Side-chain swaps in a minibinder for a plant RING-type E3 ubiquitin transferase

The target was a RING-type E3 ubiquitin transferase from flowering plants (Mesangiospermae), possibly one domain of the full protein.

Target sequence: MKLQKANEELGSMFPLFNEFSGSGNALERVLALEIELAEALQAKKRSSILFQSSFFKQHSDEEAVFKSFRDINELIKDMLELKGRYTTVETQLKEMHDRYSQLSLQFAEVEGERQKLTMTLKNVRASKKALCLNRSSSASLGDHSS

Its site was mostly helical, a long stretch of nonpolar side chains interspersed with charged ones. The starting binder laid two helices along it and was 67 residues long.

Starting sequence: MDDDEREEMKRLLRLLIEQISRIQRILEDLYEVFAEAGDDDSAAEARSVSEKFSEPKNNLESFLRSL

Predicted complex (target, then binder):
């Protein structure tokens, strides 16, 4: 894959990069909300056990909720691992971009030297031609001594 | 059970479910990034993790409806 194509692909992915950059905030919100919900459920459980009749149904509902929190927390670990892989890809793309920028600068420098050499050759040829014309004119003048 | 306590629990559940849905959308976007980069294994894993969030989200939605 050429660096130009890699740069174009990075540009087309910018909206996705911005959304994923905010993923840490969403993960922190989930954990904070789980903590608040767990506290509210424990308070409700203490009150409901003494007041409401269906102990088995309430335990089943609460068990399902806390299993859901555990499942979510395990999936968050999987997402964090994927975030690490994404960061590696992003770093590799930045390194390729920097390499492309360095190669572009080197090419511009070589092209500038080529142009400078071309101009020097042109000036040398013009000066040599002017000198030959002056030499011929001078030689001509010297020849009329006769 | 206090009506205020029930409504606060509903509010917290709705917010949590919303954040889980946002996480699923981010994982689907990540699927596209890995697929464009040619990392098909990571792309499949991102899609799989997104799909796996659906079961606990559905359980929380069911609990919300029971309140």
């Amino acid at each position: 894959m050429k660096l130009q194509k890699a740069n174009e692909e990075l540009g087309s992915m910018f909206p996705l990069f911005n959304e994923f950059s905010g993923s840490g905030n969403a993960l922190e919100r989930v954990l904070a909300l789980e903590i608040e919900l767990a506290e509210a459920l424990q308070a409700k459980k203490r009150s409901s056990i003494l007041f409401q009749s269906s102990f088995f149904k309430q335990h089943s509902d609460e068990e399902a909720v806390f299993k859901s929190f555990r499942d979510i927390n395990e999936l968050i670990k999987d997402m964090l691992e994927l975030k690490g892989r994404y960061t590696t890809v992003e770093t590799q793309l930045k390194e390729m971009h920097d390499r492309y920028s360095q190669l572009s600068l080197q090419f511009a420098e070589v092209e500038g030297e080529r142009q400078k050499l071309t101009m020097t050759l042109k000036n040398v040829r013009a000066s040599k031609k002017a000198l030959c014309l002056n030499r011929s004119s001078s030689a001509s003048l010297g020849d009329h001594s006769s | 059970m206090d009506d205020d306590e029930r409504e606060e629990m509903k509010r917290l559940l709705r917010l949590l479910i919303e954040q889980i849905s946002r996480i699923q959308r981010i994982l689907e976007d990540l699927y596209e990034v890995f697929a464009e980069a040619g990392d098909d294994d990571s792309a499949a894993e991102a899609r799989s993790v997104s799909e796996k969030f659906s079961e606990p989200k559905n359980n929380l939605e069911s609990f919300l409806r029971s309140l």

All structures and outcomes below were computed, and none was tested by experiment. Each candidate carried swaps in the binder and was compared with the incumbent, the best design up to that point.

1. The first candidate was Met1Lys/Phe53Asn. Met1 had rested on the target's Lys44, and Phe53, in the second helix, on its Ile72 and Leu75. The result was a large predicted loss, with no reliable placement of the binder. A small polar amide probably could not replace a ring on that nonpolar patch, although the swaps were not separated here.

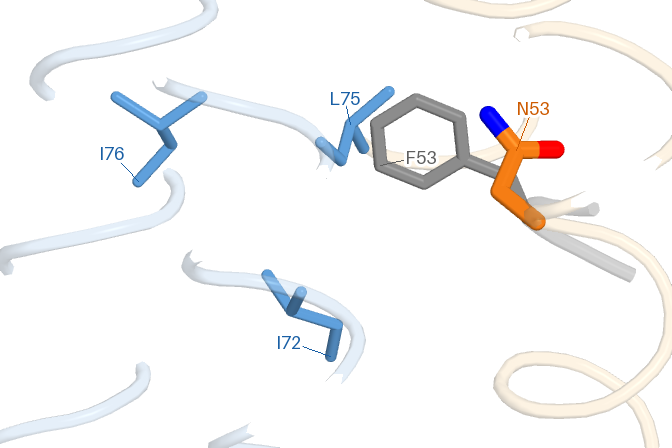
Phe53Asn beside target Ile72, Leu75 and Ile76, with the old side chain gray, the new one orange and target residues blue. Dashes in these pictures mark polar contacts in a single prediction; a bond that most other predictions lack is treated as absent in the text.

2. Glu36Ala/Leu60Ala shortened Glu36, which had no stable partner, and Leu60, which lay against target Ser68. A predicted loss followed. Neither alanine held a contact, and binder Leu16, Ile20 and Pro56 lost their respective contacts with target Glu34, Ile72 and Asp71. Removing bulk at position 60 may have loosened the surrounding packing.

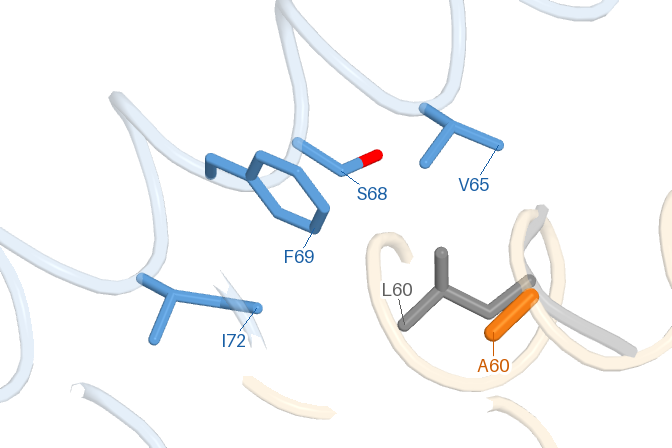
Leu60Ala with target Val65, Ser68, Phe69 and Ile72.

3. In Ala37Leu/Pro56Thr, the original alanine had only grazed target Val89, whereas the proline had fitted against target Ser68, Asp71 and Ile72. The predicted loss was large, and the complex could not be modelled with confidence. Leucine may have crowded the end of the first helix, or threonine may have replaced the compact proline ring poorly.

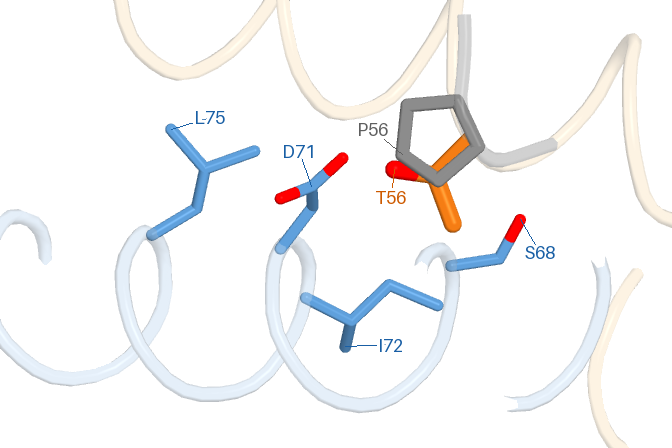
Pro56Thr, laid onto the earlier design's pose, with target Ser68, Asp71, Ile72 and Leu75.

4. Leu12Phe/Ser42Glu altered a first-helix leucine lying on target Glu36 and Leu37, and a second-helix serine hydrogen-bonded to target Arg85. This brought a large predicted loss. The binder shifted, with Phe12 now meeting target Leu10, Phe14 and Phe69, while binder Met9 and Leu13 left target Ala40 and Leu37. Glu42 formed a salt bridge with Arg85, but this apparently could not offset the disturbed packing.

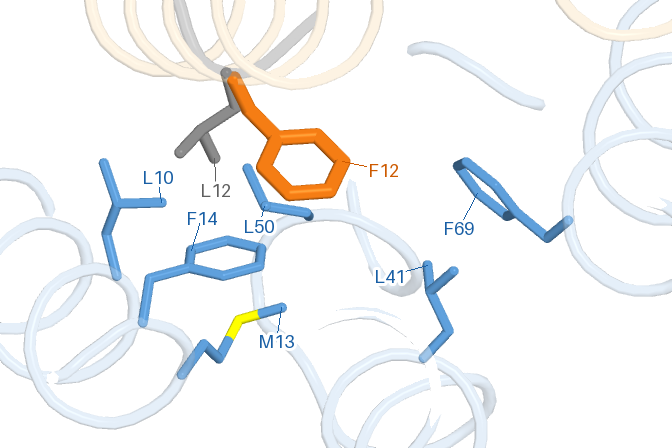
Leu12Phe, with the old binder laid onto the new pose, near target Leu10, Phe14 and Phe69.

5. Met1Gln/Phe63His changed both ends of the binder, where Met1 had touched target Lys44 and Phe63 had covered target Leu41, Asp61 and Val65. The prediction was essentially unchanged, and the incumbent stayed. Gln1 found no lasting partner, while His63 kept Asp61 and Val65, suggesting that a more polar ring could serve at this edge.

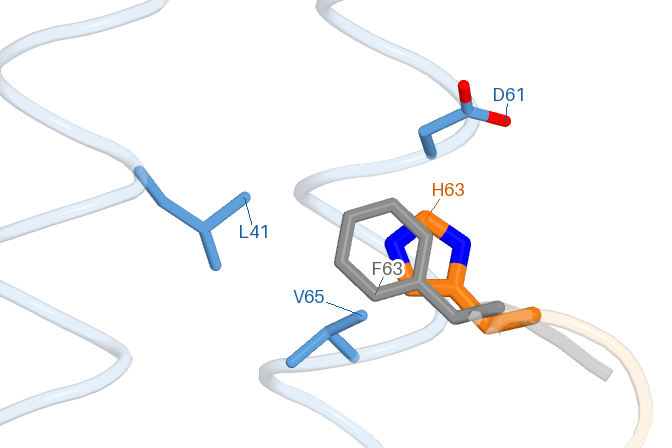
Phe63His with target Leu41, Asp61 and Val65.

6. Next came Ile26Val/Phe53Tyr. Ile26 had reached target Phe20, Ser23 and Met79, and Phe53 had lain on target Ile72 and Leu75. The pair gave a predicted loss. Val26 retained only Met79, whereas Tyr53 kept the phenylalanine's partners. Valine's shorter reach was a plausible cause, as was a hydroxyl introduced into nonpolar surroundings.

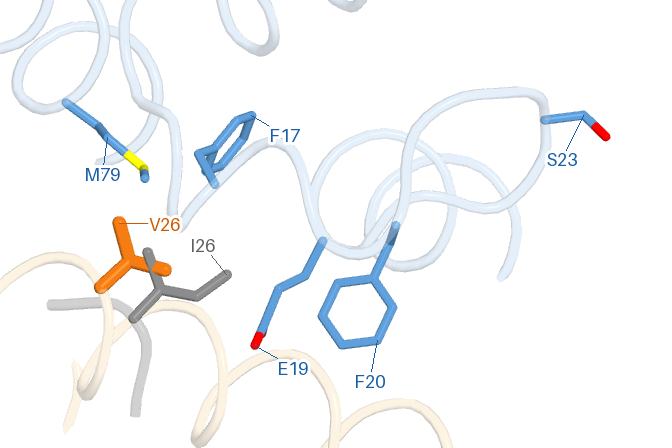
Ile26Val with target Phe20, Ser23 and Met79.

7. Gln19Glu/Ile23Leu lay midway along the first helix, where Gln19 had leaned on target Arg29 and Ile23 on target Leu27 and Met79. The candidate produced a predicted gain and became the incumbent. Glu19 added a salt bridge to Arg29, and Leu23 extended its packing to target Ala26 and Val30. Complementary charge and a better-fitting branch could both have contributed.

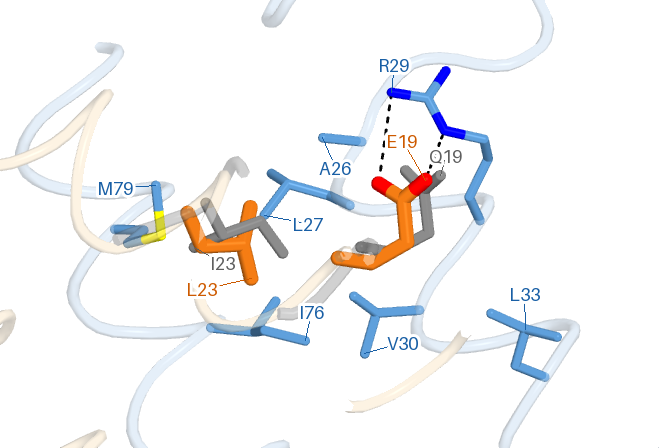
Gln19Glu and Ile23Leu with target Ala26, Leu27, Arg29, Val30 and Met79.

8. Ala46Val/Phe53Trp enlarged two second-helix residues: Ala46 had brushed target Leu82, and Phe53 now sat on target Ile72, Leu75 and Met79. Neither gain nor loss was predicted. Val46 settled on Leu82 and Trp53 kept the ring's partners, but binder Leu16 and Ile20 lost contacts. Extra packing on one helix seemed to be offset on the other.

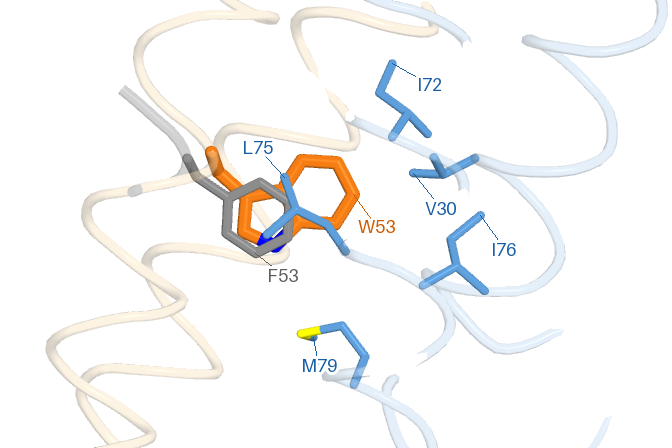
Phe53Trp with target Ile72, Leu75 and Met79.

9. Before Leu27Trp/Phe63Asn, binder Leu27 had touched target Met79, and Phe63 had spanned target Leu41, Asp61 and Val65. A large predicted loss resulted. Trp27 spread onto target Phe20, Leu82 and Tyr86, but binder Leu23 left target Val30, and binder Leu30 and Val33 left Tyr86. Asn63 kept only Val65. The indole may have displaced its neighbours, with the missing ring at 63 possibly adding to the cost.

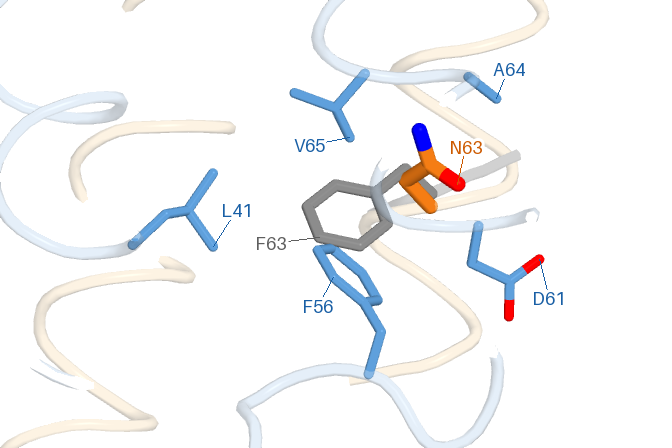
Phe63Asn with target Leu41, Asp61 and Val65.

10. Leu15Met/Ile26Trp replaced a leucine on target Leu33 and an isoleucine among target Leu16, Glu19, Phe20 and Met79. The candidate was predicted to be level with the incumbent. Met15 kept Leu33, and Trp26 met target Phe20, Ser23, Met79 and Lys83, while binder Leu23 lost target Ala26 and Val30. Position 26 appeared to have room for bulk without profiting from it.

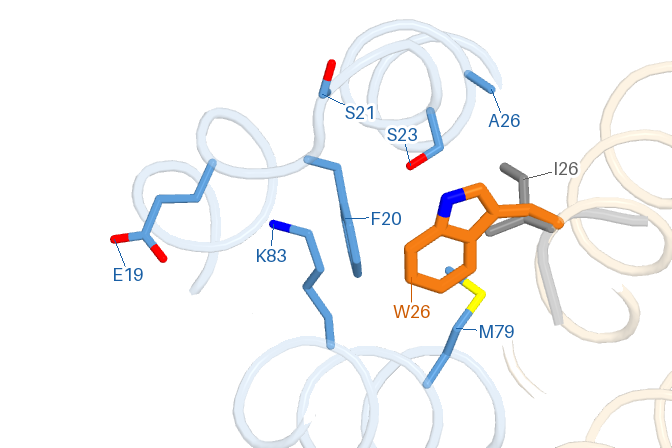
Ile26Trp with target Phe20, Ser23, Met79 and Lys83.

11. In Ala37Met/Leu60Phe, the outgoing residues had contacted target Val89 and Ser68, respectively. The outcome was a predicted loss. Met37 added target Met13, and Phe60 added target Val65, Phe69 and Ile72, yet binder Leu16 parted from target Glu34, Leu37 and Phe69. One or both larger side chains may have unsettled the first helix.

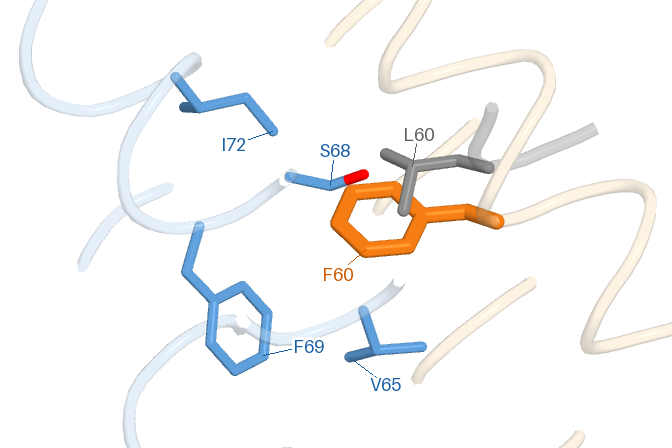
Leu60Phe with target Val65, Ser68, Phe69 and Ile72.

12. Met1Lys/Leu13Thr placed polar residues where Met1 had met target Lys44 and Leu13 had met target Leu37. The prediction hardly moved. Lys1 had no steady partner and Thr13 only skimmed Leu37, so neither original contact seemed essential. The tolerance of Met1Lys here also pointed to Phe53Asn as the main liability in the first candidate.

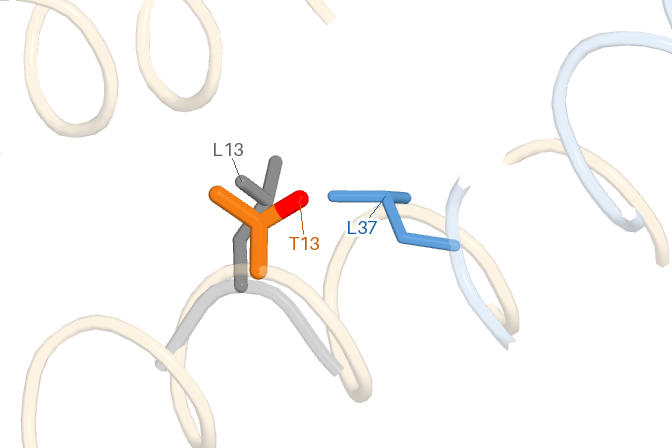
Leu13Thr with target Leu37.

13. Met1Phe/Phe34His involved the same terminal contact with target Lys44, and a first-helix ring nestled among target Leu82, Arg85, Tyr86 and Val89. It registered a predicted loss. Phe1 still touched Lys44, but His34 retained only Arg85. Since position 1 had tolerated other swaps, the likelier cause was that the smaller, more polar histidine left the nonpolar patch uncovered.

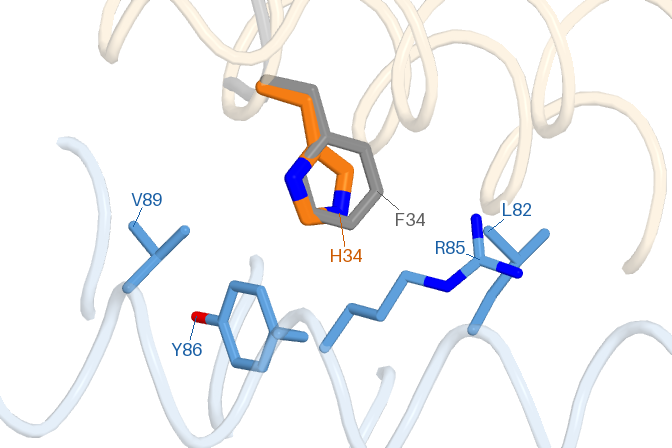
Phe34His with target Leu82, Arg85, Tyr86 and Val89.

14. Leu27Trp/Lys52Leu exchanged residues that had rested on target Met79 and Leu75, respectively. The predicted loss was large. Leu52 kept Leu75, and Trp27 reached target Phe20, Met79 and Leu82, but binder Leu23 again lost target Val30 and binder Val33 lost target Tyr86. The same disruption in both Leu27Trp candidates suggested that tryptophan was too bulky there.

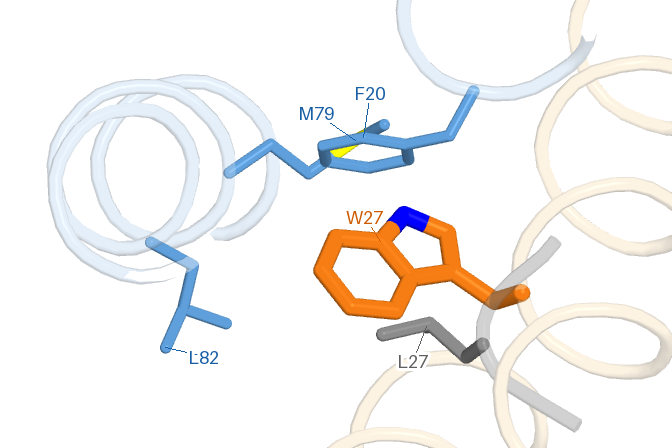
Leu27Trp with target Phe20, Met79 and Leu82.

15. Met9Ile/Glu45Met changed a residue in each helix. Met9 had lain on target Ala40, Leu41 and Lys44; Glu45 had touched target Leu82 and formed a salt bridge with Arg85, but sat near the like-charged Glu81. A predicted gain made this the incumbent. Ile9 added target Phe55, Met45 packed along target Asp78, Glu81 and Leu82, and binder Asp2 and Glu5 formed salt bridges with Lys44. Relief of repulsion and better packing probably outweighed the lost bridge, though neither swap was tested alone.

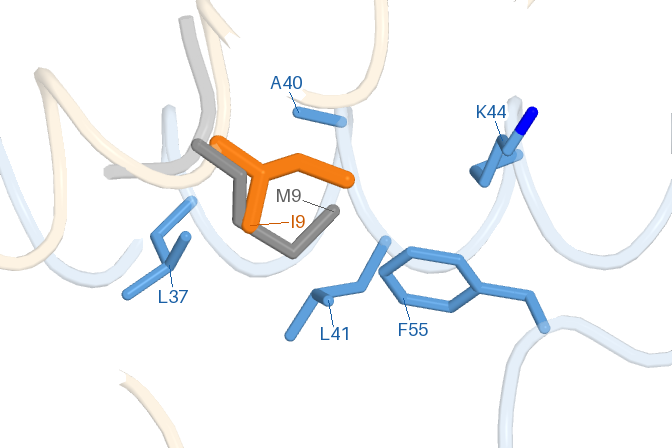
Met9Ile with target Ala40, Leu41, Lys44 and Phe55.

16. With Arg6Gln/Phe53Trp, the old arginine had scarcely reached target Phe55, and the phenylalanine had covered target Ile72, Leu75 and Met79. No appreciable change was predicted. Gln6 packed on Phe55 and Trp53 kept the same partners, but binder Ile20 again lost Ile72, and binder Asp2 lost its salt bridge. The larger ring once more seemed tolerated rather than helpful.

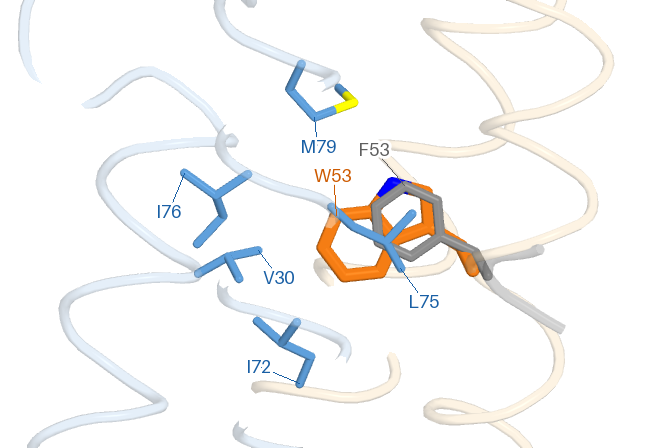
Phe53Trp with target Ile72, Leu75 and Met79.

17. Glu28Ser/Leu60Phe combined a position lacking any steady contact with the leucine on target Ser68. The predicted result was a tie. Ser28 remained unengaged, while Phe60 added target Phe69 and Ile72 and binder Pro56 lost target Asp71. The ring's acceptance here hinted that Ala37Met explained the loss in candidate 11, although the incumbent had since changed.

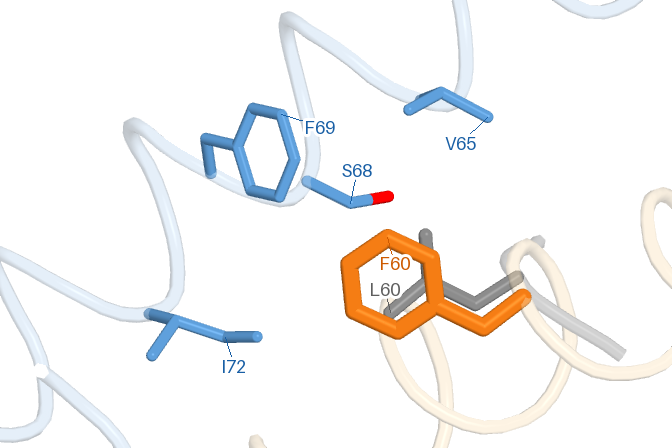
Leu60Phe with target Ser68, Phe69 and Ile72.

18. Asp29Glu/Val33Ile lengthened first-helix residues that had touched target Leu16 and Tyr86, respectively. The prediction stayed about where it was. Both contacts survived, and Ile33 also reached target Phe14. These conservative swaps probably altered too little to matter.

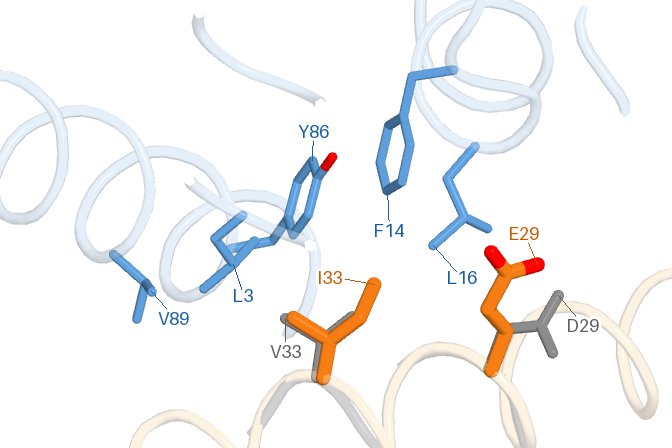
Asp29Glu and Val33Ile with target Phe14, Leu16 and Tyr86.

The best design overall was candidate 15, which carried Met9Ile/Gln19Glu/Ile23Leu/Glu45Met. It represented a predicted gain over the start, and its interface was modelled with confidence.

Final sequence: MDDDEREEIKRLLRLLIEEISRLQRILEDLYEVFAEAGDDDSAAMARSVSEKFSEPKNNLESFLRSL

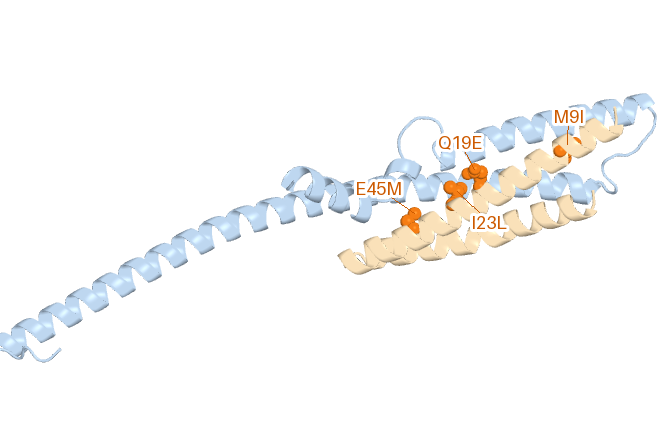
The final complex, with the target pale blue, the binder pale orange and side chains that differ from the start as orange spheres.

The predictions favored a binder with closely fitted nonpolar side chains along both helices. In the first, these were Ile9 near target Leu41 and Phe55, Leu12 on target Leu37, Leu16 on target Val30 and Leu33, Leu23 and Leu27 around target Met79, and Phe34 against target Leu82 and Tyr86. In the second, they favored a nonpolar ring at 53 over target Ile72 and Leu75, with Pro56 retained, at least leucine's bulk at 60, and a ring at 63. Acidic residues suited target Arg29 and Lys44, while neutral methionine at 45 suited the acidic stretch around target Asp78 and Glu81.

Candidates fared worse when they carried tryptophan at binder position 27, phenylalanine at 12, larger residues at 37, smaller ones at 26 or 60, or more polar ones at 34, 53 or 56, as did the one with asparagine at 63. Because swaps came in pairs, these attributions remained inferences. Across the site, the predictions favored preserving the fit of neighbouring residues over adding bulk for the sake of new contacts.